# Mutating an antibody against Phi PVL-like protein

Our target is Phi PVL-like protein: MDEIVKHHLLKVNKLSQEVLEQVISESQTYGDAKENLNELKILAKSHFKTEHLTTIYDQALLDLEEKINATLIKK

Our starting antibody Fv, with heavy chain (HC) and light chain (LC) each numbered sequentially: VH: QVQLQESGAGLVKPSETLSLTCGVAGGPVFLGVRSWIRQPPGKGLEWIGEIFLLDLTNYNPSLKSRVTISVDTSKSQFSLKLSSVTAADTAVYYCARGGTGGEALNALLYWGQGTLVTVSS VL: DIQMTQSPSILSASVGDRVTITCRASQSISNYLAWYQQKPGKAPTLVIYDATNLLSGVPSRFSGTESGTEFTLTISSLQPDDFATYYCQQSYDPPSTFGQGTKLEIK

Backbone model:
Amino acid sequence: MDEIVKHHLLKVNKLSQEVLEQVISESQTYGDAKENLNELKILAKSHFKTEHLTTIYDQALLDLEEKINATLIKK
Amino acid sequence: QVQLQESGAGLVKPSETLSLTCGVAGGPVFLGVRSWIRQPPGKGLEWIGEIFLLDLTNYNPSLKSRVTISVDTSKSQFSLKLSSVTAADTAVYYCARGGTGGEALNALLYWGQGTLVTVSS
Amino acid sequence: DIQMTQSPSILSASVGDRVTITCRASQSISNYLAWYQQKPGKAPTLVIYDATNLLSGVPSRFSGTESGTEFTLTISSLQPDDFATYYCQQSYDPPSTFGQGTKLEIK
């Protein structure tokens, strides 16, 4: 039971990471990546009329913020 | 500048599959909504469908059972397949993409030149 | 499906005229309305997005209005380059749909 739940959660997290990786690959800055993710969230909601995709994009936005916060300040 | 270009066979036999590819240059391939539109000679524009991130698609219900739209990010391309074609599918086919960065998100900002596909025996 | 009814189908006008093309949605589409210009043998080009916003680089003689489910494209002083076919498109609810077009031709 717990292993089945963990397996499904890993698939959801993988989707969010794939979203983030693709958005970063086509963005010039982390600021651009954040804007692009927010636009994709807006478009997904309008074109597919679902709140379920918002969870994936919101997780990708959280992962992006974590990546920004982990980026070393140049000394 | 973002540039789109359709490629594929211009002549398709009835009952076969029409297959087109849209190459994307000068900007993102999967940001924005990617769409296929067609125009029969001398007629208006018809929306075929769209593809969004995570391979999410919407298709025109009149074509739904015959249409597949897909993306190949490694080649900066997205594609259209339309199965079981008839003479009614003869048209100029366009690929198009929505805007990004706050301008024209819900409109088709970039268009390919269009390619005529003729369905003929 | 949302139907877009465009009028007139053909509009004859002279250089310098003010012209208005109308598009009506069969239900509310908010401001998810675009206008395209198409010249013979060419792809459509975007003129107006979000019903009223002029695309950067499009001449200021073009404008769009929205009132309920009725949308207009106005060209305040027609130029030779403006003779073309114009289409509206809704992107509010799939399937996205176009009006049937308005051919703007020289009188």

Every structure here is computed rather than measured, and every change in binding reflects how a model judges that mutant's interface.

## HC L53S/G101K and LC Y92W

Let's begin with three loops at once. HC L53 rests on target L40, while HC G101 and LC Y92 make backbone hydrogen bonds to target E39 and K49, respectively.

Predicted affinity rises, and this mutant becomes the running best. Both backbone bonds survive, HC S53 hydrogen-bonds to target Y57, and HC K101 forms a salt bridge with target D32. The added polar pairings probably help, though we can't divide the credit.

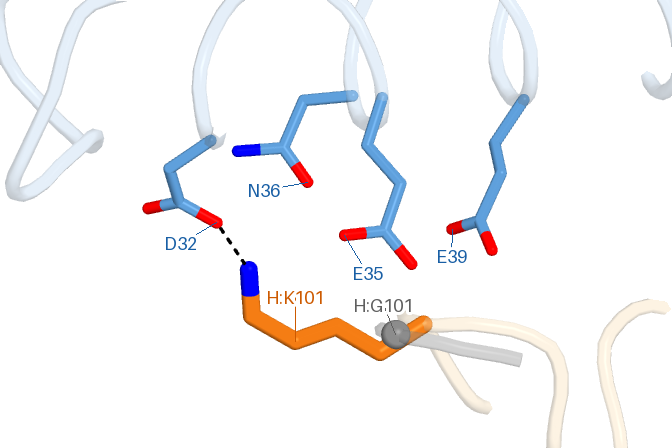
HC G101K near target D32, E35, N36 and E39, with the old side chain gray, the new one orange and the target's residues blue. The close-ups each come from a single predicted structure, whose polar contacts are dashed; the text goes by what most predictions agree on, which may be fewer bonds.

## HC F30Y/L31R/E50R

HC F30 lies against target Q22, V23 and L40, and HC L31 against target E26, N36 and L40; both backbones bond to E26. HC E50 hydrogen-bonds to target H47.

By the model, this mutant is far less likely to bind, so we leave it behind. It cannot be placed reliably, leaving no new contacts to read. Perhaps the long, charged arginines suit neither site.

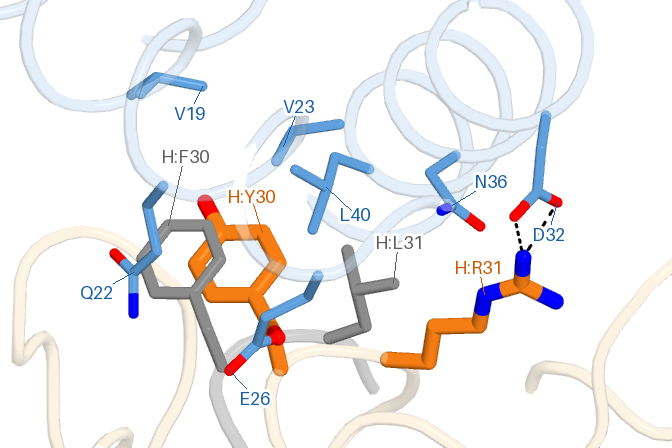
HC F30Y/L31R, with target residues including Q22, V23, E26 and L40.

## HC L56I and LC Y32F

Now consider HC L56, which touches target F48 and L53, and LC Y32, which leans on target S46.

The pair is predicted to be beneficial, and we carry both forward. HC I56 keeps the hydrophobic partners and adds target T50, while LC F32 only grazes target S46. HC V33 and E50 shift their packing from target H47 to F48. A closer fit around F48 is a plausible explanation.

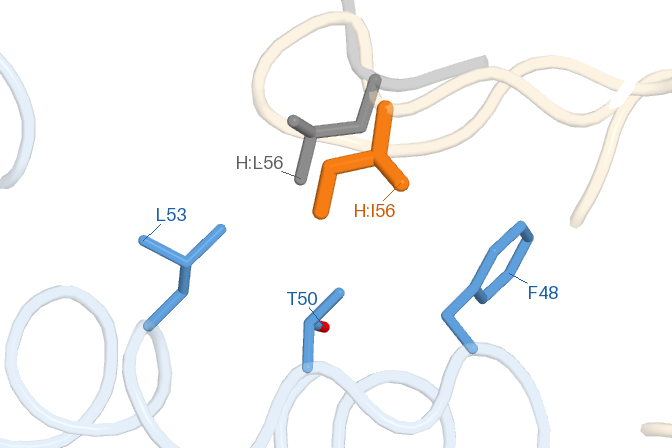
HC L56I beside target F48, T50 and L53.

## HC P28N/V33T/F52S

Here HC P28 touches target E26, and HC V33 meets target L43 and F48. The ring of HC F52 spans target L40, L43, A44 and F48.

Predicted affinity falls sharply, and the running best stands. The model finds no trustworthy arrangement for the complex. My inference is that small polar side chains cover this hydrophobic surface poorly, although losing the proline could also loosen CDR-H1.

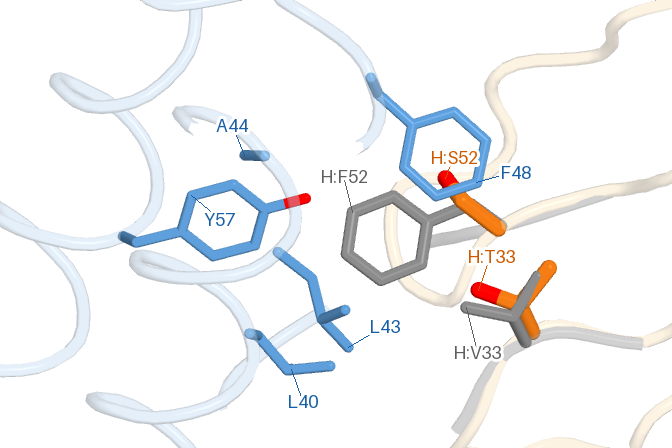
HC V33T/F52S laid onto the earlier design's pose, with target L40, L43, A44, F48 and Y57.

## HC R34K and LC S96R

What about these two positions? Neither HC R34 nor LC S96 has a consistent contact with the target.

The mutations are predicted to stabilize the complex, and both join the running best. HC K34 still has no steady partner, but LC R96 lies against target H47 and hydrogen-bonds to its side chain and backbone. LC D93 also gains a salt bridge to target K49. Arginine's reach is the likely benefit, though HC R34K could contribute indirectly.

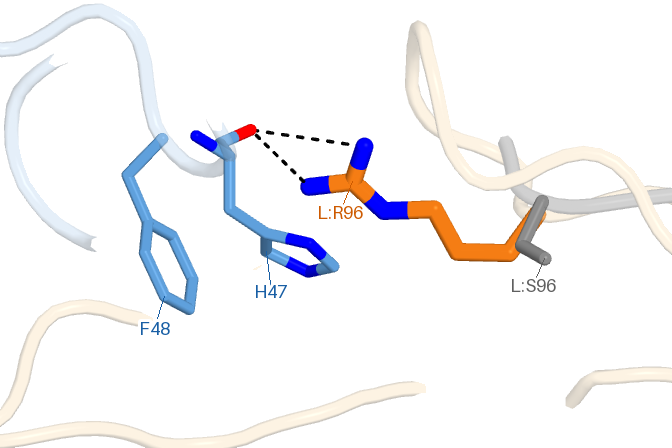
LC S96R with target H47 and F48.

## HC L31K/N58G and LC W92F

HC L31 now sits against target N36 and L40, with its backbone bonded to E26. HC N58 brushes target F48, and LC W92 meets target K49 through packing and a backbone bond.

This combination is predicted to be strongly deleterious, and we drop it. LC F92 preserves the old contacts, while HC G58 makes no steady ones. HC K31 hydrogen-bonds to target N36 but gives up L40 and E26, and HC S53 loses target Y57. The lysine's new bond seems a poor exchange.

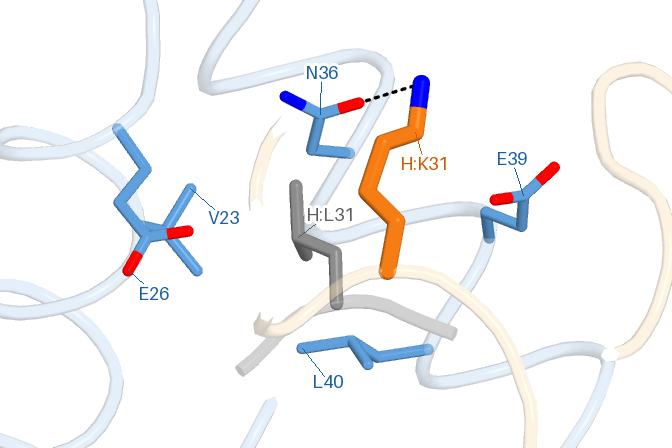
HC L31K among target V23, E26, N36, E39 and L40.

## HC L31Y/L105R

This time HC L31, the partner of target E26, N36 and L40, becomes aromatic. HC L105, which rests on target E39, becomes positively charged.

By the model, the mutant is less likely to bind than the running best. HC R105 does form a salt bridge with target E39, and HC Y31 contacts target V23, N36 and L40. But the backbone at HC 29–31 lets go of target E26, and HC K101 loses its bridge to target D32. The bulkier ring may displace CDR-H1.

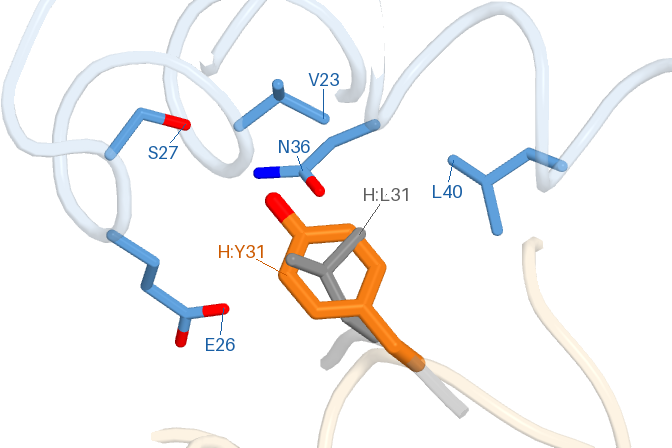
HC L31Y with target V23, E26, S27, N36 and L40.

## HC L54P and LC S91D

Over in CDR-H2, HC L54 nestles among target L15, V19, I56 and Y57. LC S91 only skims target H47.

Predicted affinity falls, so neither mutation is kept. LC D91 packs more fully against target H47, but HC P54 no longer reaches target I56. Next door, HC S53 trades its side-chain bond and packing with target Y57 for a backbone bond. Proline probably fills the patch less well and reshapes the loop.

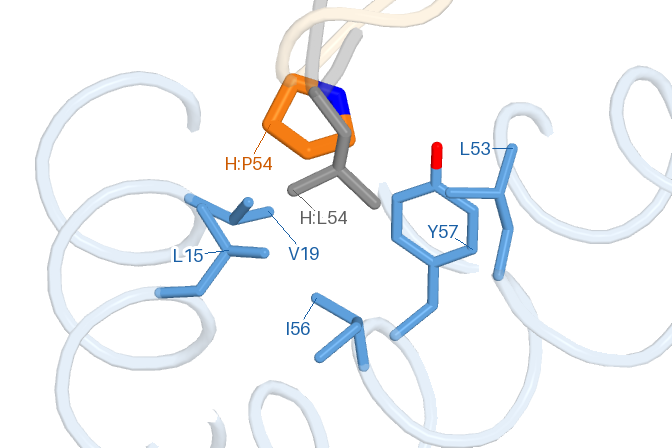
HC L54P beside target L15, V19, L53, I56 and Y57.

## HC L54Y/L105T

Stay with HC L54 and its patch of target L15, V19, I56 and Y57. Now it becomes tyrosine, while HC L105, against target E39, becomes threonine.

These mutations are predicted to destabilize the complex and are set aside. HC T105 still touches target E39. HC Y54 keeps target L15 but leaves the rest of the patch for E18 and Q22. The links from HC S53 to target Y57 and LC D93 to target K49 also disappear. Tyrosine may be too large for the leucine's seat.

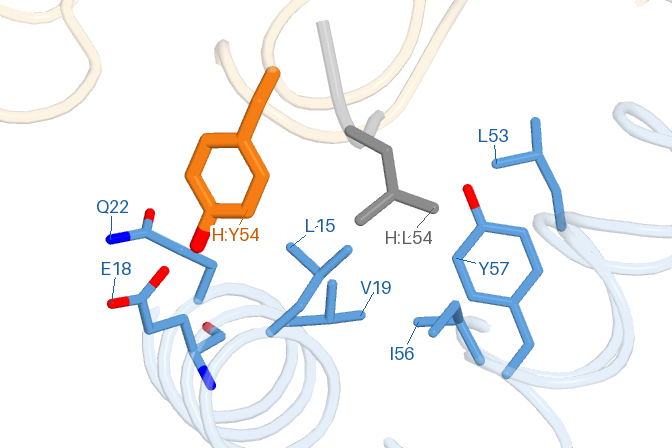
HC L54Y, with target residues including L15, E18, V19, Q22 and Y57.

## HC F30W/E50L/L105K

HC F30 covers target V19, Q22 and V23, with a backbone bond to E26. HC E50 bonds to target H47 and touches F48, and HC L105 contacts target E39.

The prediction is deleterious, leaving the running best unchanged. HC W30 spreads to target N36 and L40, but the CDR-H1 backbone bonds to target E26 vanish. HC L50 loses the bond to target H47, and HC K105 moves to target I42, S46 and H47. The new contacts apparently don't repay the lost hydrogen bonds.

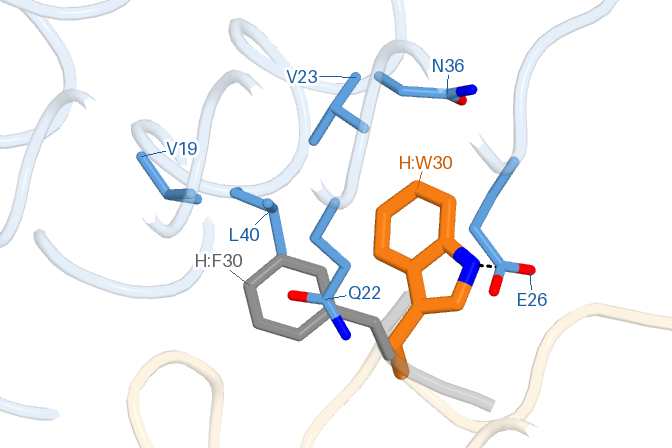
HC F30W among target V19, Q22, V23, E26, N36 and L40.

## HC F30T and LC R96L

Here we replace the HC F30 ring, over target V19, Q22 and V23, together with LC R96, which hydrogen-bonds to target H47.

Predicted affinity drops steeply, and we keep neither. HC T30 adds a side-chain bond to target E26 but loses the ring's packing, and LC L96 hardly reaches target H47. Either loss could matter: threonine covers little hydrophobic surface, and leucine's side chain cannot hydrogen-bond.

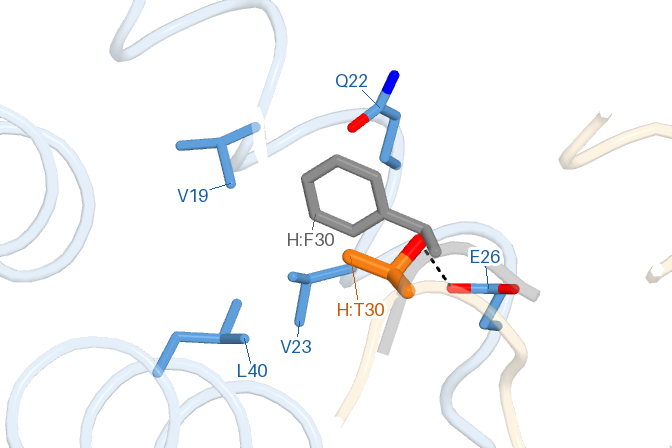
HC F30T with target V19, Q22, V23, E26 and L40.

## HC F30S/G102Y

Next, serine takes the place of HC F30 against target V19, Q22 and V23. Tyrosine replaces HC G102, whose backbone bonds to target E39.

The model makes this mutant much less likely to bind, so it goes no further. HC S30 bonds to target E26 without replacing the ring's packing. HC Y102 loses target E39 and merely brushes E35. I suspect both the uncovered valines and a CDR-H3 backbone that needs glycine's flexibility.

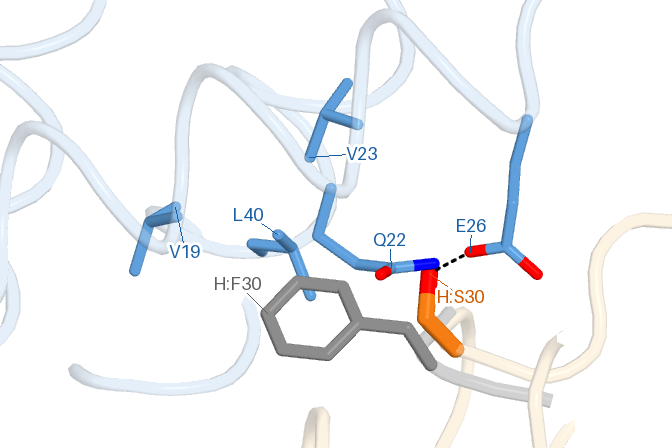
HC F30S near target V19, Q22, V23, E26 and L40.

## HC F30V/L54F

Suppose we move the ring from one loop to another. HC F30 touches target V19, Q22 and V23, while HC L54 touches target L15, V19, I56 and Y57.

The exchange is predicted to destabilize the complex greatly, and the running best holds. HC V30 loses both target valines. HC F54 settles on target E18, V19 and Q22, and HC S53 parts from target Y57. Shape seems to matter here as well as hydrophobicity.

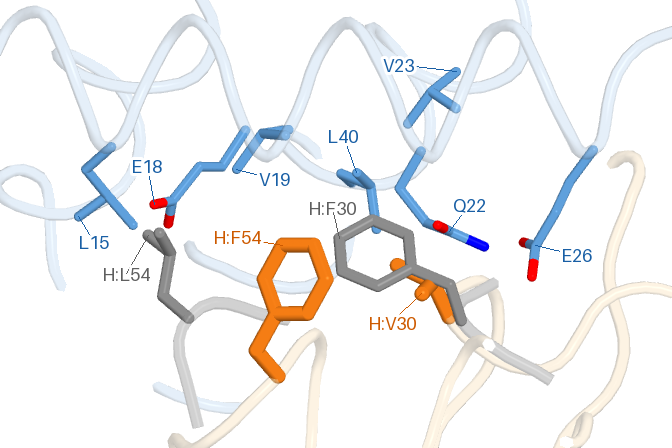
HC F30V/L54F, with target residues including L15, E18, V19, Q22 and V23.

## HC L31R/I56W/G102N

This mutant alters every heavy-chain CDR. HC L31 contacts target E26, N36 and L40, HC I56 sits on target F48 and L53, and the HC G102 backbone bonds to target E39.

We see a large fall in predicted affinity and discard the set. With no dependable structure, contacts can't tell us why. Each replacement is larger than the original, so crowding is one possibility.

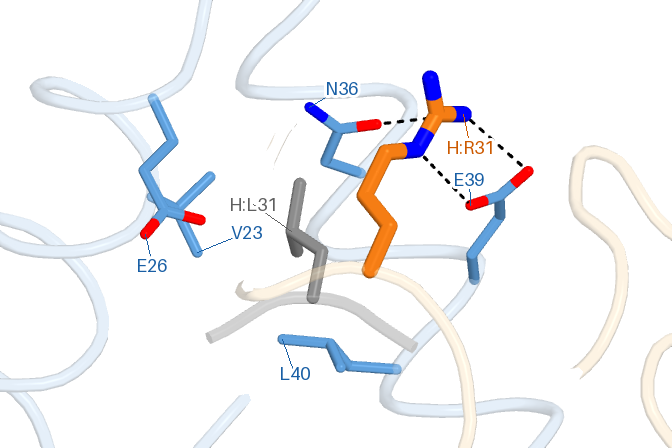
HC L31R with target V23, E26, N36, E39 and L40.

## HC L105F and LC F32L/R96A

HC L105 rests on target E39 and LC F32 on target S46. LC R96 holds target H47 through packing and hydrogen bonds.

Together the mutations are predicted to be deleterious, and they are not adopted. HC F105 adds target I42 and L43, but LC L32 and A96 have no steady target contact, and framework residue HC T73 loses target Q22. Those losses probably outweigh the extra packing.

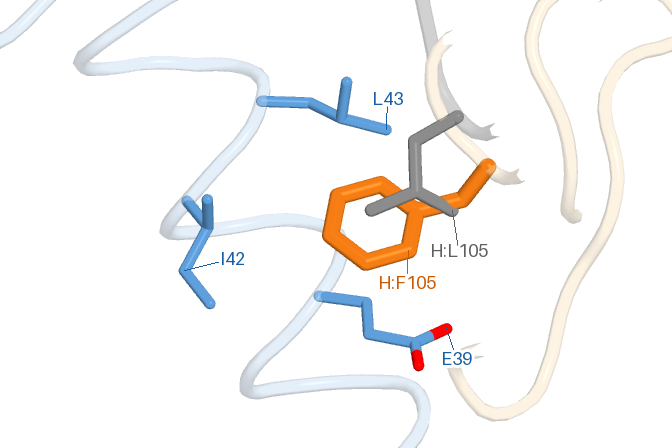
HC L105F beside target E39, I42 and L43.

## HC R34K/L53S/L56I/G101K and LC Y32F/Y92W/S96R

These are the mutations we have carried forward. They give the overall best design, which by the model is far more likely to bind than the start and has a confidently predicted interface.

Here is its sequence: VH: QVQLQESGAGLVKPSETLSLTCGVAGGPVFLGVKSWIRQPPGKGLEWIGEIFSLDITNYNPSLKSRVTISVDTSKSQFSLKLSSVTAADTAVYYCARGGTKGEALNALLYWGQGTLVTVSS VL: DIQMTQSPSILSASVGDRVTITCRASQSISNFLAWYQQKPGKAPTLVIYDATNLLSGVPSRFSGTESGTEFTLTISSLQPDDFATYYCQQSWDPPRTFGQGTKLEIK

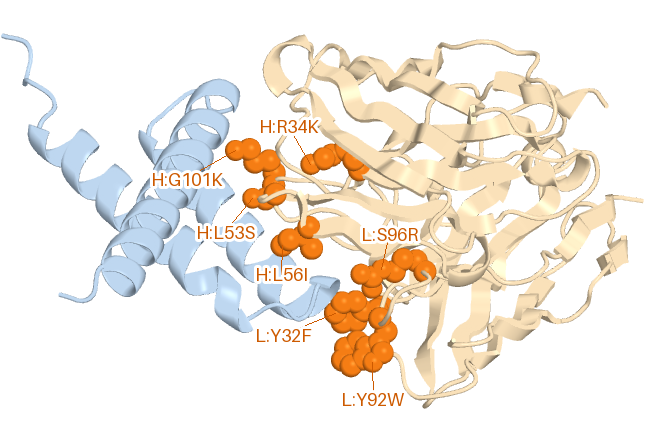
The whole final complex, with the target pale blue, the binder pale orange and side chains that differ from the start as orange spheres.

So what does this target want? Every mutant combines changes, so the preferences at single positions are inferences.

First, the predictions favor well-fitted hydrophobic side chains against the target's helices. That means phenylalanine at HC 30 over target V19 and V23, leucine at HC 31 against target L40, and leucine at HC 54 among target L15, V19, I56 and Y57. HC V33, F52 and I56 gather around target F48.

Second, they favor specific polar partners. The HC 29–31 backbone bonds to target E26, and the backbone of HC K101 and G102 to target E39. A small hydroxyl at HC 53 meets target Y57, a positive charge at HC 101 meets target D32, and acidic LC D93 meets target K49. HC E50 and the long hydrogen-bond donor LC R96 share target H47.

The predictions disfavor combinations that shrink or enlarge HC F30, put charge or a ring at HC 31, place proline or an aromatic at HC 54, or give HC 102 a side chain. The same goes for those that remove HC E50, HC F52 or LC R96, and no mutant replacing HC L105 comes out ahead. Above all, they favor adding contacts while the hydrophobic packing and the backbone bonds to target E26 and E39 stay in place.